Target, the type III secretion chaperone SycN from Pseudoalteromonas: MTDWLESSLDGFLAKLGLPMQPWQSSPHLSLQFDGDITCEISVLDSQLMVSFLTPIVLSSQTQVLAYLTKMNPIHFQKGQFFRYHWYQNQAIVQLNLAHEEVTEIALEQAFTALLNESQTIKAL

Starting binder, a nanobody numbered sequentially along its chain: EVQLVESGGGQVETGGSLRLSCQASGSISDFALVAWFRQRPGKEREFVATIWTESGRTTYGSSVKGRFTISRDNAKSTVYLQMNSLKPEDTAVYYCYALRLSSGSWGQGTQVTVSS

The predicted pose of the binder on its target:
């Protein structure tokens, strides 16, 4: 992990009101907001992975599962390169950034895109 | 707890303009970002616009880009949505959303109706 990557991550966290993180020893951060939405940031060997996990009530699960299946084959139509998953009654929307692509601006854009898509899924 | 109050909705003719306001009871600089969402009749709530409070960077939904502008006035604890070139498809309840870690906040919504 490079100093530039850590600096970009911590600069972005400061915009969220969070302190610096010890990324080398703890390369994963989980943030909860809006009562039940979780944002997970993981520093992997070659990529940064940012995921939003949205719990889905039982009555909405069929509609959300259908949405996730539809969006995976055609994810380019929204102008974003999302990956969609389902795990333990949660819809997961994910973006990956190569380490050299990570900047504070790229993180703001990824976070905003994921937040907006997760709010869309939550409202289904 | 911070409360958000939307205002500025109403009825306007196609091609007209409205400006929505979202006023926070506390400082909007305490939030990371503020966004507008809308719910059109019979449709799911959809994203309209976002502004990051520190940087001022903005993002827009594809259906409103070029017509709507989000802005802020930190001194008044207010975020605005300027809506120009309105279309009947913009008829919706518009909601303000403000993000802070641990919890976000939603306003009650303001109705916008665009007549043919």
């Amino acid at each position: 992990m490079t100093d530039w990557l850590e600096s970009s991550l911590d600069g972005f966290l400061a915009k969220l009101g969070l302190p610096m993180q010890p990324w080398q020893s703890s390369p994963h951060l989980s943030l909860q907001f809006d009562g039940d939405i979780t944002c997970e940031i993981s520093v992997l060997d070659s990529q940064l992975m940012v995921s939003f996990l949205t719990p889905i009530v039982l009555s909405s699960q069929t509609q959300v599962l259908a949405y996730l299946t539809k969006m995976n084959p055609i994810h380019f139509q929204k102008g974003q390169f999302f990956r969609y998953h389902w795990y333990q009654n949660q819809a997961i929307v994910q973006l990956n950034l190569a380490h050299e692509e990570v900047t504070e601006i790229a993180l703001e854009q990824a976070f905003t895109a994921l937040l907006n898509e997760s709010q869309t899924i939550k409202a289904l | 707890e911070v409360q958000l109050v939307e205002s500025g909705g109403g009825q306007v003719e196609t091609g007209g303009s409205l400006r929505l306001s979202c006023q926070a009871s506390g400082s909007i600089s305490d939030f990371a970002l503020v966004a507008w969402f809308r719910q059109r009749p019979g449709k799911e709530r959809e994203f309209v616009a976002t502004i990051w409070t520190e940087s001022g960077r903005t993002t827009y939904g594809s259906s409103v880009k070029g017509r709507f502008t989000i802005s802020r006035d930190n001194a008044k604890s207010t975020v605005y949505l300027q809506m120009n070139s309105l279309k009947p498809e913009d008829t919706a309840v518009y909601y303000c959303y403000a993000l802070r870690l641990s919890s976000g906040s939603w306003g009650q919504g303001t109705q916008v109706t665009v007549s043919s």

All structures and binding effects here are model predictions, and experiments might show something different.

## Trial 1: L101F

Predicted binding is about the same with L101F as in the starting design, which remains the running best. In the binder's CDR3 loop, L101 rests against a hydrophobic patch formed by target L16, L18, L31 and F33. Phenylalanine leaves that patch for target G17, and binder L99 loses its contact with target F33. The contacts do not explain why these losses cost so little.

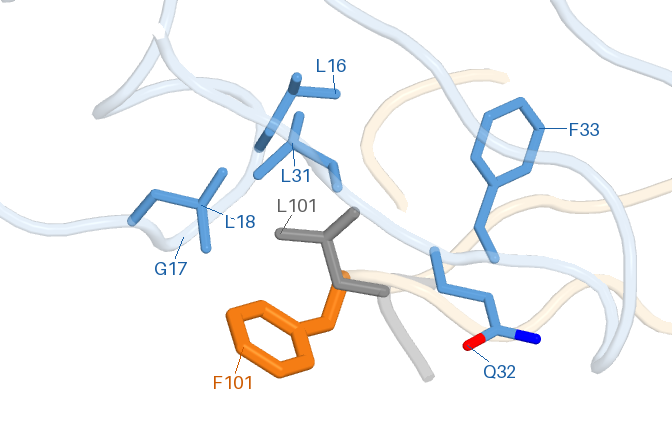
L101F, with the old side chain in gray, the new one in orange, and target L16, G17, L18, L31 and F33 in blue. These views use one predicted model apiece and draw its polar contacts as dashes; only those that persist from model to model count as bonds in the text.

## Trial 2: S103V

The CDR3 mutation S103V leaves predicted binding essentially unchanged and is not kept. Serine and valine both merely graze target D34, so the added hydrophobic surface has little to work with. Nearby, binder S102 gains contact with target F33 and a backbone-to-backbone hydrogen bond with D34, while binder L101 loses target L16 and L18. These changes may offset each other.

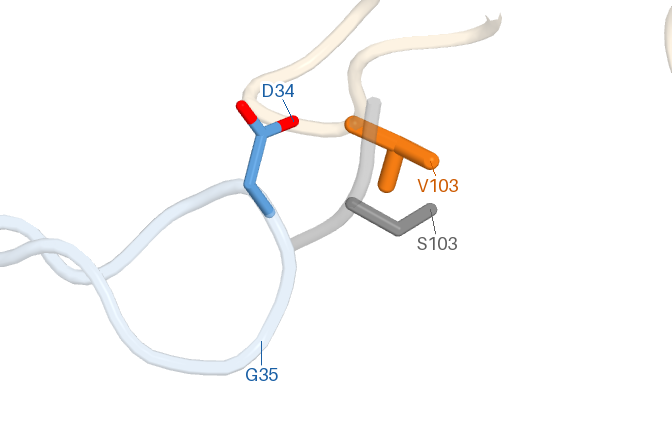
S103V beside target D34 and G35.

## Trial 3: R57T/S103G

Together, R57T and S103G are predicted to improve binding, and the double mutant becomes the running best. In CDR2, R57 lies against target I105 and forms a salt bridge with target E108. The much shorter threonine replaces these with a hydrogen bond to E108. In CDR3, position 103 stays peripheral, with glycine brushing target F33 as well as D34, and binder L101 loses contact with target L16.

A compact hydroxyl side chain may meet E108 with less loss of freedom than a long arginine, or glycine may let CDR3 relax. Neither mutation is made alone, so the credit cannot be assigned.

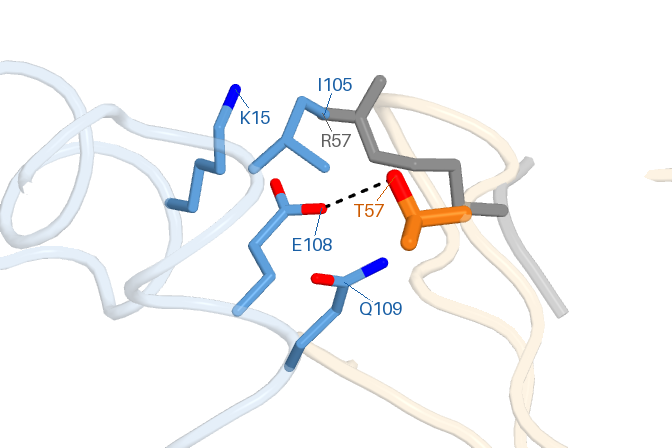
R57T with target K15, I105, E108 and Q109.

## Trial 4: L99F

Predicted binding is much stronger with L99F, which joins R57T/S103G in the running best. Leucine at this CDR3 position already contacts target F33 and F111. Phenylalanine keeps both and also reaches target L115. Elsewhere, binder L101 gains contact with target L16 and F33, and binder T50 forms a hydrogen bond to target N116. The larger, flat ring probably fills this aromatic and aliphatic hollow more completely, which may help the surrounding residues settle.

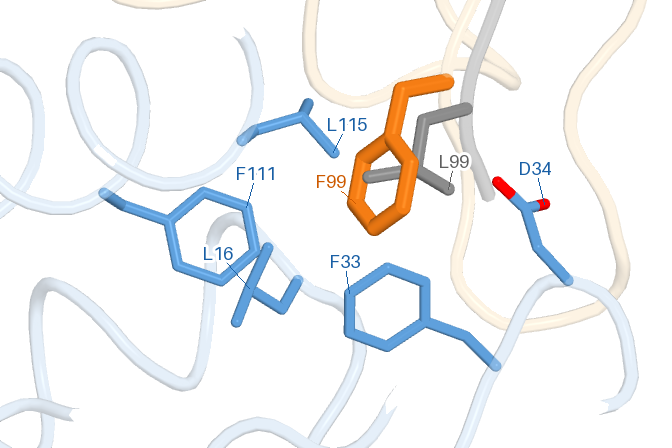
L99F among target L16, F33, F111 and L115.

## Trial 5: F99W/L101A

The CDR3 pair F99W/L101A is far inferior to the running best by the score and is discarded. Tryptophan retains target F33 and F111 but exchanges L115 for L16. Alanine at binder position 101 still touches target L16 and L18 and adds a backbone hydrogen bond with L16, but no longer reaches F33.

The binder also shifts on the target. Binder A32 and T59 gain target L16 and T112, respectively, while binder L33, F37 and E44 lose target L115, N116 and L124. Tryptophan may be too bulky, alanine too small, or both.

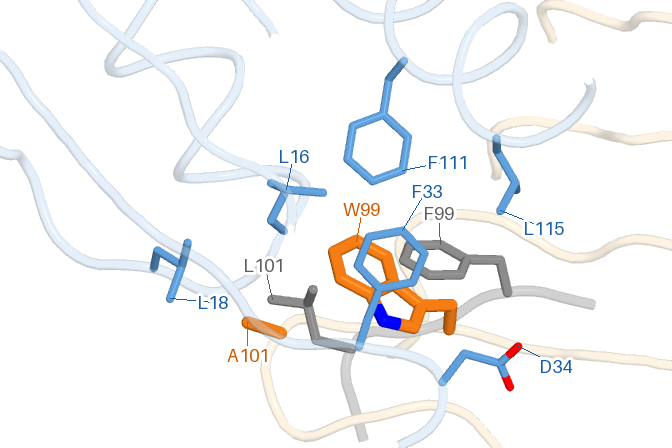
F99W/L101A with target L16, L18, F33, F111 and L115.

## Trial 6: G104S

G104S gives stronger predicted binding, so the running best now carries R57T/L99F/S103G/G104S. Glycine at this CDR3 position hydrogen-bonds to target D34 through its backbone. Serine preserves that bond and adds another from its side chain, and binder Y97 gains contact with target L115 and Q119. A small hydroxyl is a good partner for a carboxylate, and it plausibly helps by reinforcing an existing attachment without displacing the backbone.

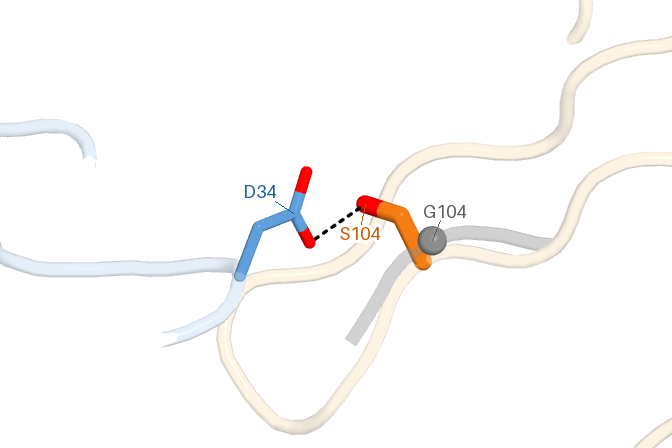
G104S next to target D34.

## Trial 7: S55R/L101Y

S55R/L101Y is predicted to impair binding severely, and neither mutation is carried forward. In CDR2, S55 hydrogen-bonds to target E108. Arginine forms salt bridges with target E104 and E108 and touches I105, but also brings its positive charge close to target K15. In CDR3, Y101 keeps target L18 and picks up L31 while losing L16 and F33. Binder L33 gains target F111, whereas binder R45 and Y97 lose target A123 and L115, respectively.

Charge repulsion could be responsible, as could a poor fit of tyrosine in the hydrophobic patch. In either case, new salt bridges do not guarantee stronger predicted binding.

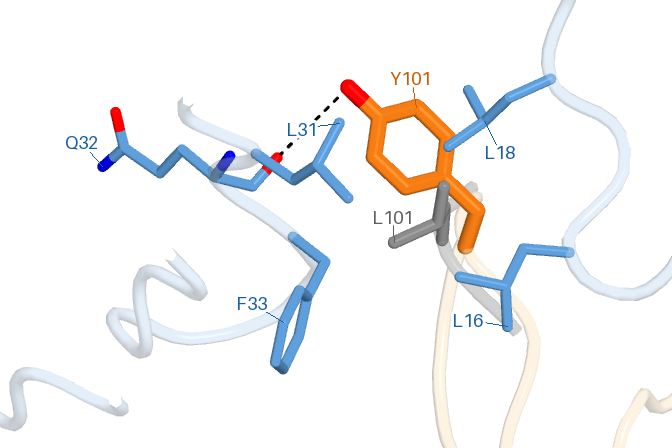
L101Y with target L16, L18, L31 and F33.

## Trial 8: T50P

By the score, T50P is level with the running best, which stays as it is. Both threonine and proline at this CDR2 position sit against target T112. Binder L33 and F47 gain contact with that same residue, and the F47 backbone hydrogen-bonds to target N116. In exchange, binder L33, F37 and R45 lose target L115, N116 and A123, respectively. The interface appears to redistribute its contacts without a net benefit.

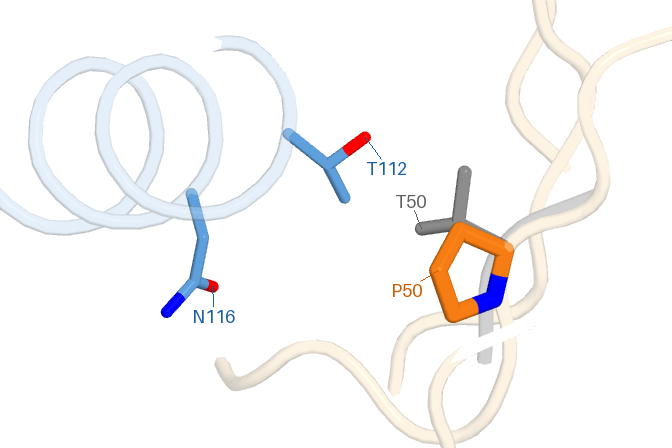
T50P near target T112 and N116.

## Trial 9: T57I

Predicted binding is weaker with T57I, so threonine stays. Isoleucine is branched like threonine but has no hydroxyl, and it trades the hydrogen bond to target E108 for a nonpolar contact with target I105. This suggests that a polar partner for E108 is worth more at this CDR2 position than hydrophobic contact with I105.

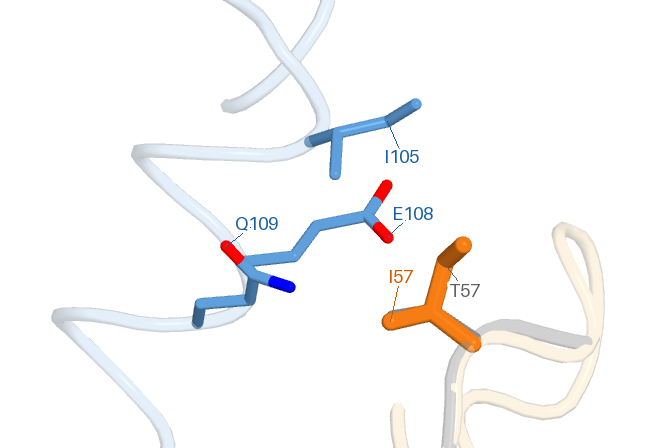
T57I with target I105, E108 and Q109.

## Trial 10: L101M

L101M makes no appreciable difference to predicted binding and is not adopted. Methionine maintains leucine's contacts with target L16 and F33 but gives up L18. A flexible hydrophobic side chain of similar size seems to cover this patch about equally well.

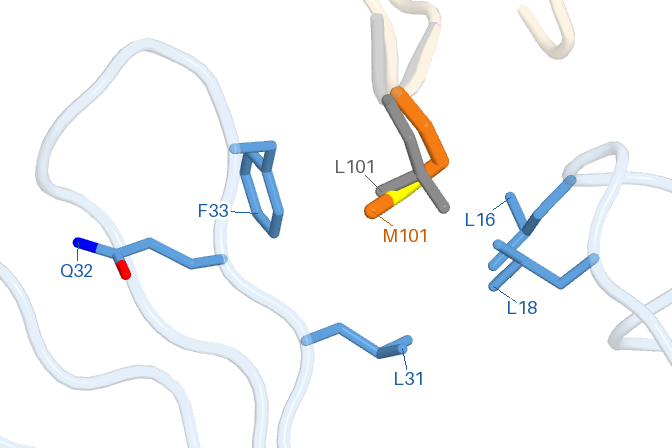
L101M against target L16, L18, L31 and F33.

## Trial 11: T59S

With T59S, predicted binding holds steady and the running best is unchanged. This CDR2 residue makes only glancing contact with target T112, whether it is threonine or serine. The methyl group that the mutation removes probably contributes little to the interface.

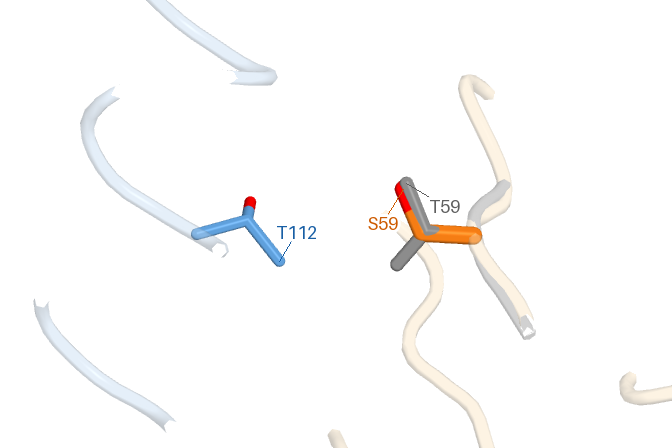
T59S beside target T112.

## Trial 12: E54K

The charge reversal E54K is neither superior nor inferior by the score, and it is set aside. In CDR2, E54 only skims target K15, and lysine has no consistent contact with the target. Binder Y97 gains a hydrogen bond to target D34 without evident benefit. Although binder E54 and target K15 carry opposite charges, their attraction appears to matter little.

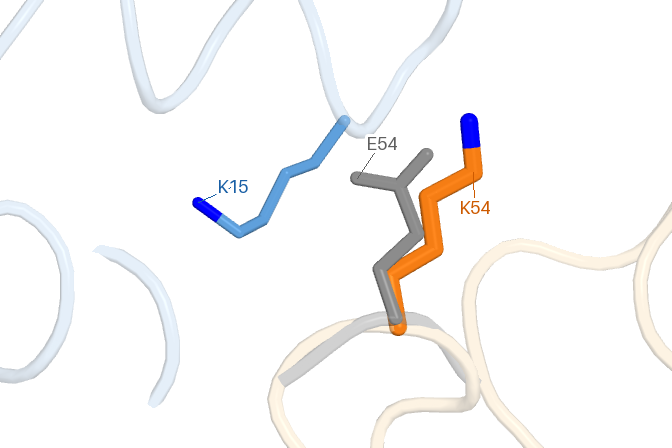
E54K near target K15.

## Trial 13: E54K/L101M

Combining E54K and L101M leaves predicted binding about where it is, and the running best stands. As in the single mutants, K54 finds no lasting partner, and M101 holds target L16 and F33 without L18. Binder W52 also gains contact with target K15. These individually neutral mutations show no sign of cooperating.

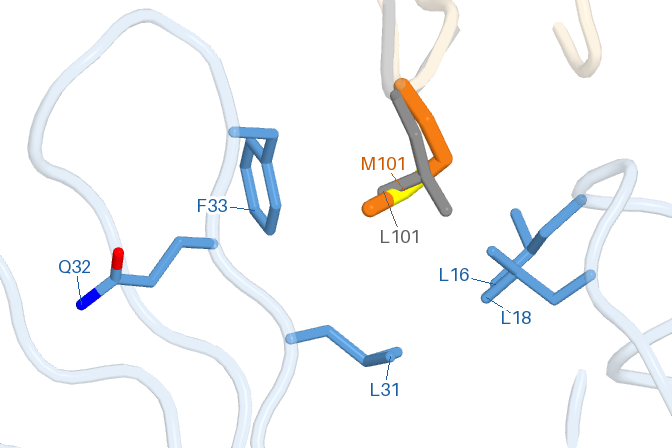
L101M in the double mutant, with target L16, L18, L31 and F33.

## Trial 14: F99L

The reversion F99L makes predicted binding much weaker, so phenylalanine is retained. Leucine still meets target F33 and F111 but falls short of L115, and binder Y97 loses that target residue too. New contacts from binder L33 to target F111 and from binder Y97 to target D34 do not compensate. This mirrors trial 4 in a later background and supports the inference that filling the space between target F33, F111 and L115 matters greatly.

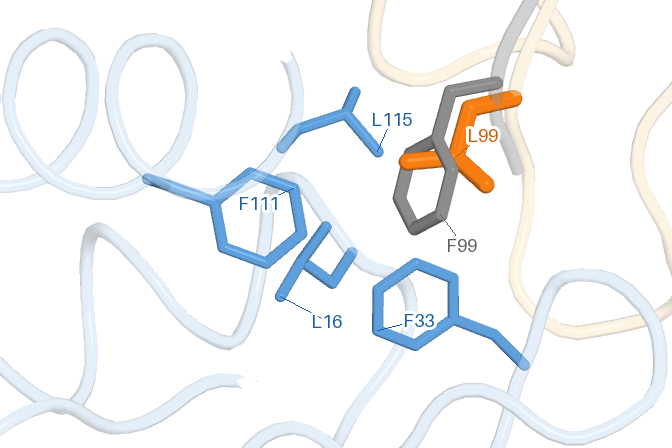
F99L among target L16, F33, F111 and L115.

## Trial 15: Y97F

Y97F is predicted to have little effect on binding and is not carried forward. Phenylalanine at this CDR3 position lies against target L115 and Q119 just as tyrosine does. The ring appears to supply the useful contact, and the hydroxyl seems dispensable.

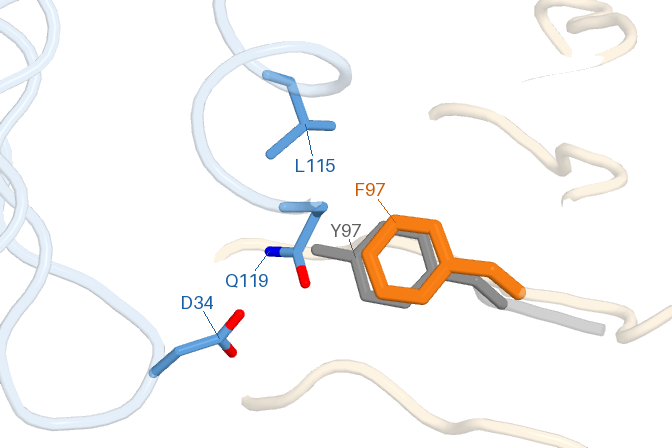
Y97F with target D34, L115 and Q119.

## Trial 16: S104N

S104N is inferior by the score, and the running best keeps serine. Asparagine still hydrogen-bonds to target D34 through its side chain, but the backbone bond disappears. Its greater bulk may hold CDR3 away from the aspartate. Of glycine, serine and asparagine, only serine engages D34 through both backbone and side chain, which likely explains its advantage.

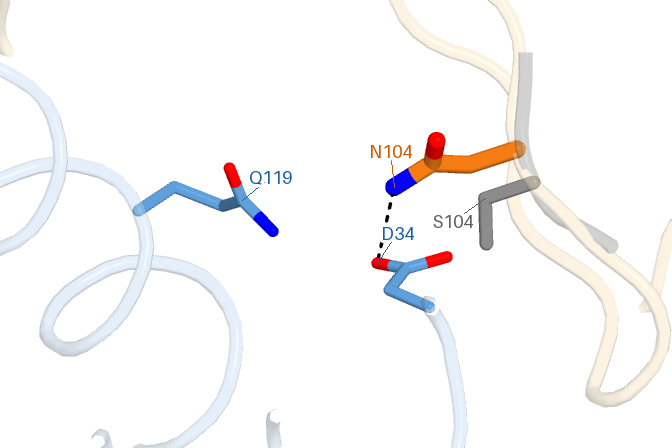
S104N with target D34 and Q119.

## Trial 17: Y97W

Enlarging the ring with Y97W is predicted to impair binding, and the mutation is dropped. Tryptophan keeps target L115 but loses Q119. In the binder's framework, W106 also loses target Q119, and R45 loses target A123. Since phenylalanine is tolerated, the likely problem is the bulk of the indole, which may disturb the fit along this target helix.

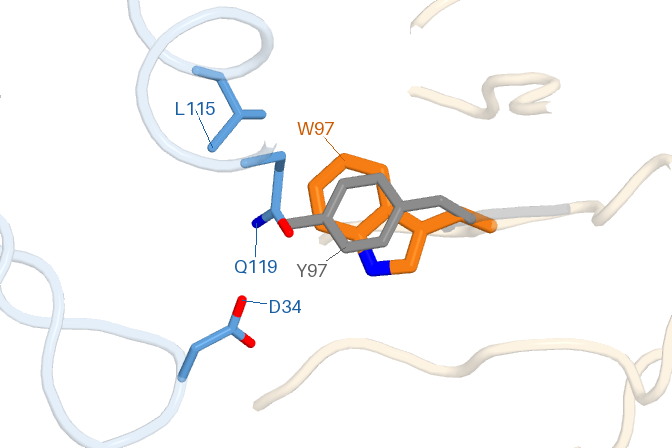
Y97W beside target D34, L115 and Q119.

## Trial 18: Y97E

Predicted binding is far weaker with Y97E, so tyrosine remains. The variant cannot be placed reliably on the target, leaving no new contacts to interpret. The mutation removes the ring that rests on target L115 and Q119. Putting a negative charge beside that leucine, and near target D34, is a plausible further cost.

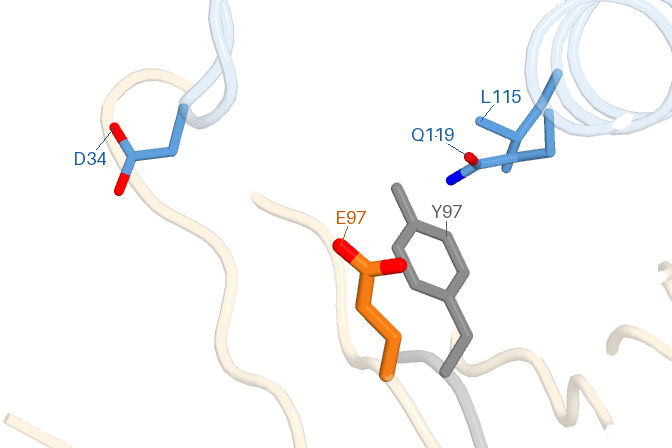
Y97E with target D34, L115 and Q119.

## Trial 19: W52K/L101Y

W52K/L101Y is far inferior by the score and is not kept. In the running best, CDR2 residue W52 spreads across target F12, L16, E108 and F111 and hydrogen-bonds to T112, while binder L101 contacts target L16, L18 and F33. The variant's position is too uncertain to assign contacts to either new residue.

Lysine is unlikely to replace the broad aromatic surface of tryptophan. However, L101Y also appears in the large decline of trial 7 and is never tested alone, so W52K cannot be singled out.

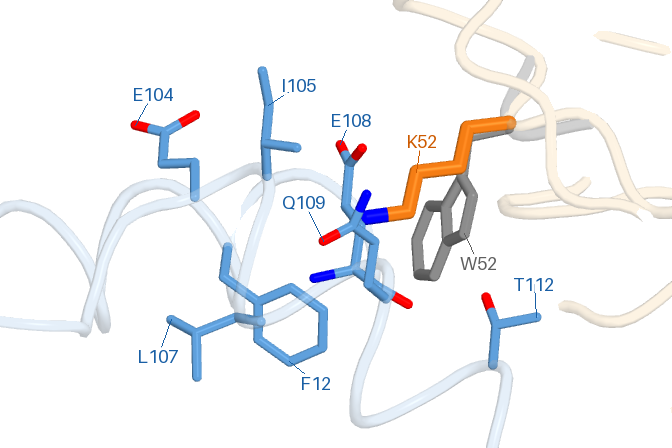
W52K laid onto the earlier design's pose, with target F12, E104, I105, E108 and T112.

## The overall best design

The best design carries R57T/L99F/S103G/G104S. Its predicted binding is much stronger than that of the starting nanobody, and its interface is modelled with confidence.

Final sequence: EVQLVESGGGQVETGGSLRLSCQASGSISDFALVAWFRQRPGKEREFVATIWTESGTTTYGSSVKGRFTISRDNAKSTVYLQMNSLKPEDTAVYYCYAFRLSGSSWGQGTQVTVSS

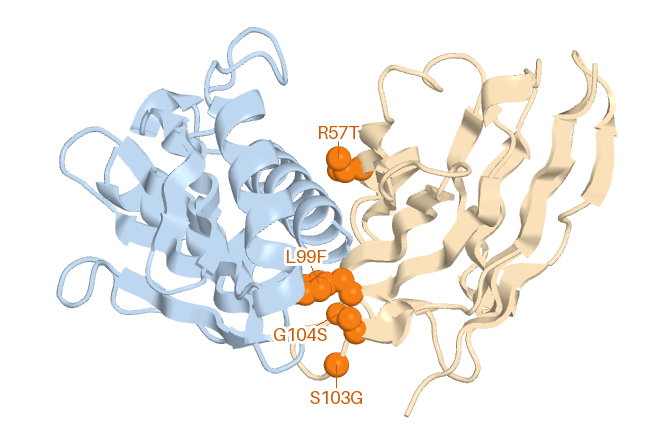
The final complex, with the target in pale blue, the binder in pale orange, and the side chains that differ from the start as orange spheres.

## What the predictions favor

The predictions favor a closely fitted hydrophobic center. The clearest preference is for phenylalanine at binder position 99, spanning target F33, F111 and L115. Binder position 97 suits tyrosine or phenylalanine against target L115 and Q119. Binder W52 covers target F12, L16 and F111 and looks worth preserving, although its contribution is not isolated. Binder position 101 is more tolerant, accepting leucine or methionine, and phenylalanine in the starting background.

Around this center, the target's acidic residues are best matched by small hydroxyl side chains: binder S104 at target D34, and binder T57, accompanied by S55, at target E108. Binder framework residues F37, E44, R45, F47 and W106 line the target from N116 to L124, but their preferences are untested. The peripheral binder positions 54, 59 and 103 respond little to the single mutations tried.

The predictions argue against leucine at binder position 99, tryptophan or especially glutamate at 97, isoleucine at 57 and asparagine at 104, as well as the pairs F99W/L101A, S55R/L101Y and W52K/L101Y. Overall, they favor aromatic rings sized to the target's hydrophobic surface, flanked by short hydrogen-bond donors for its carboxylates.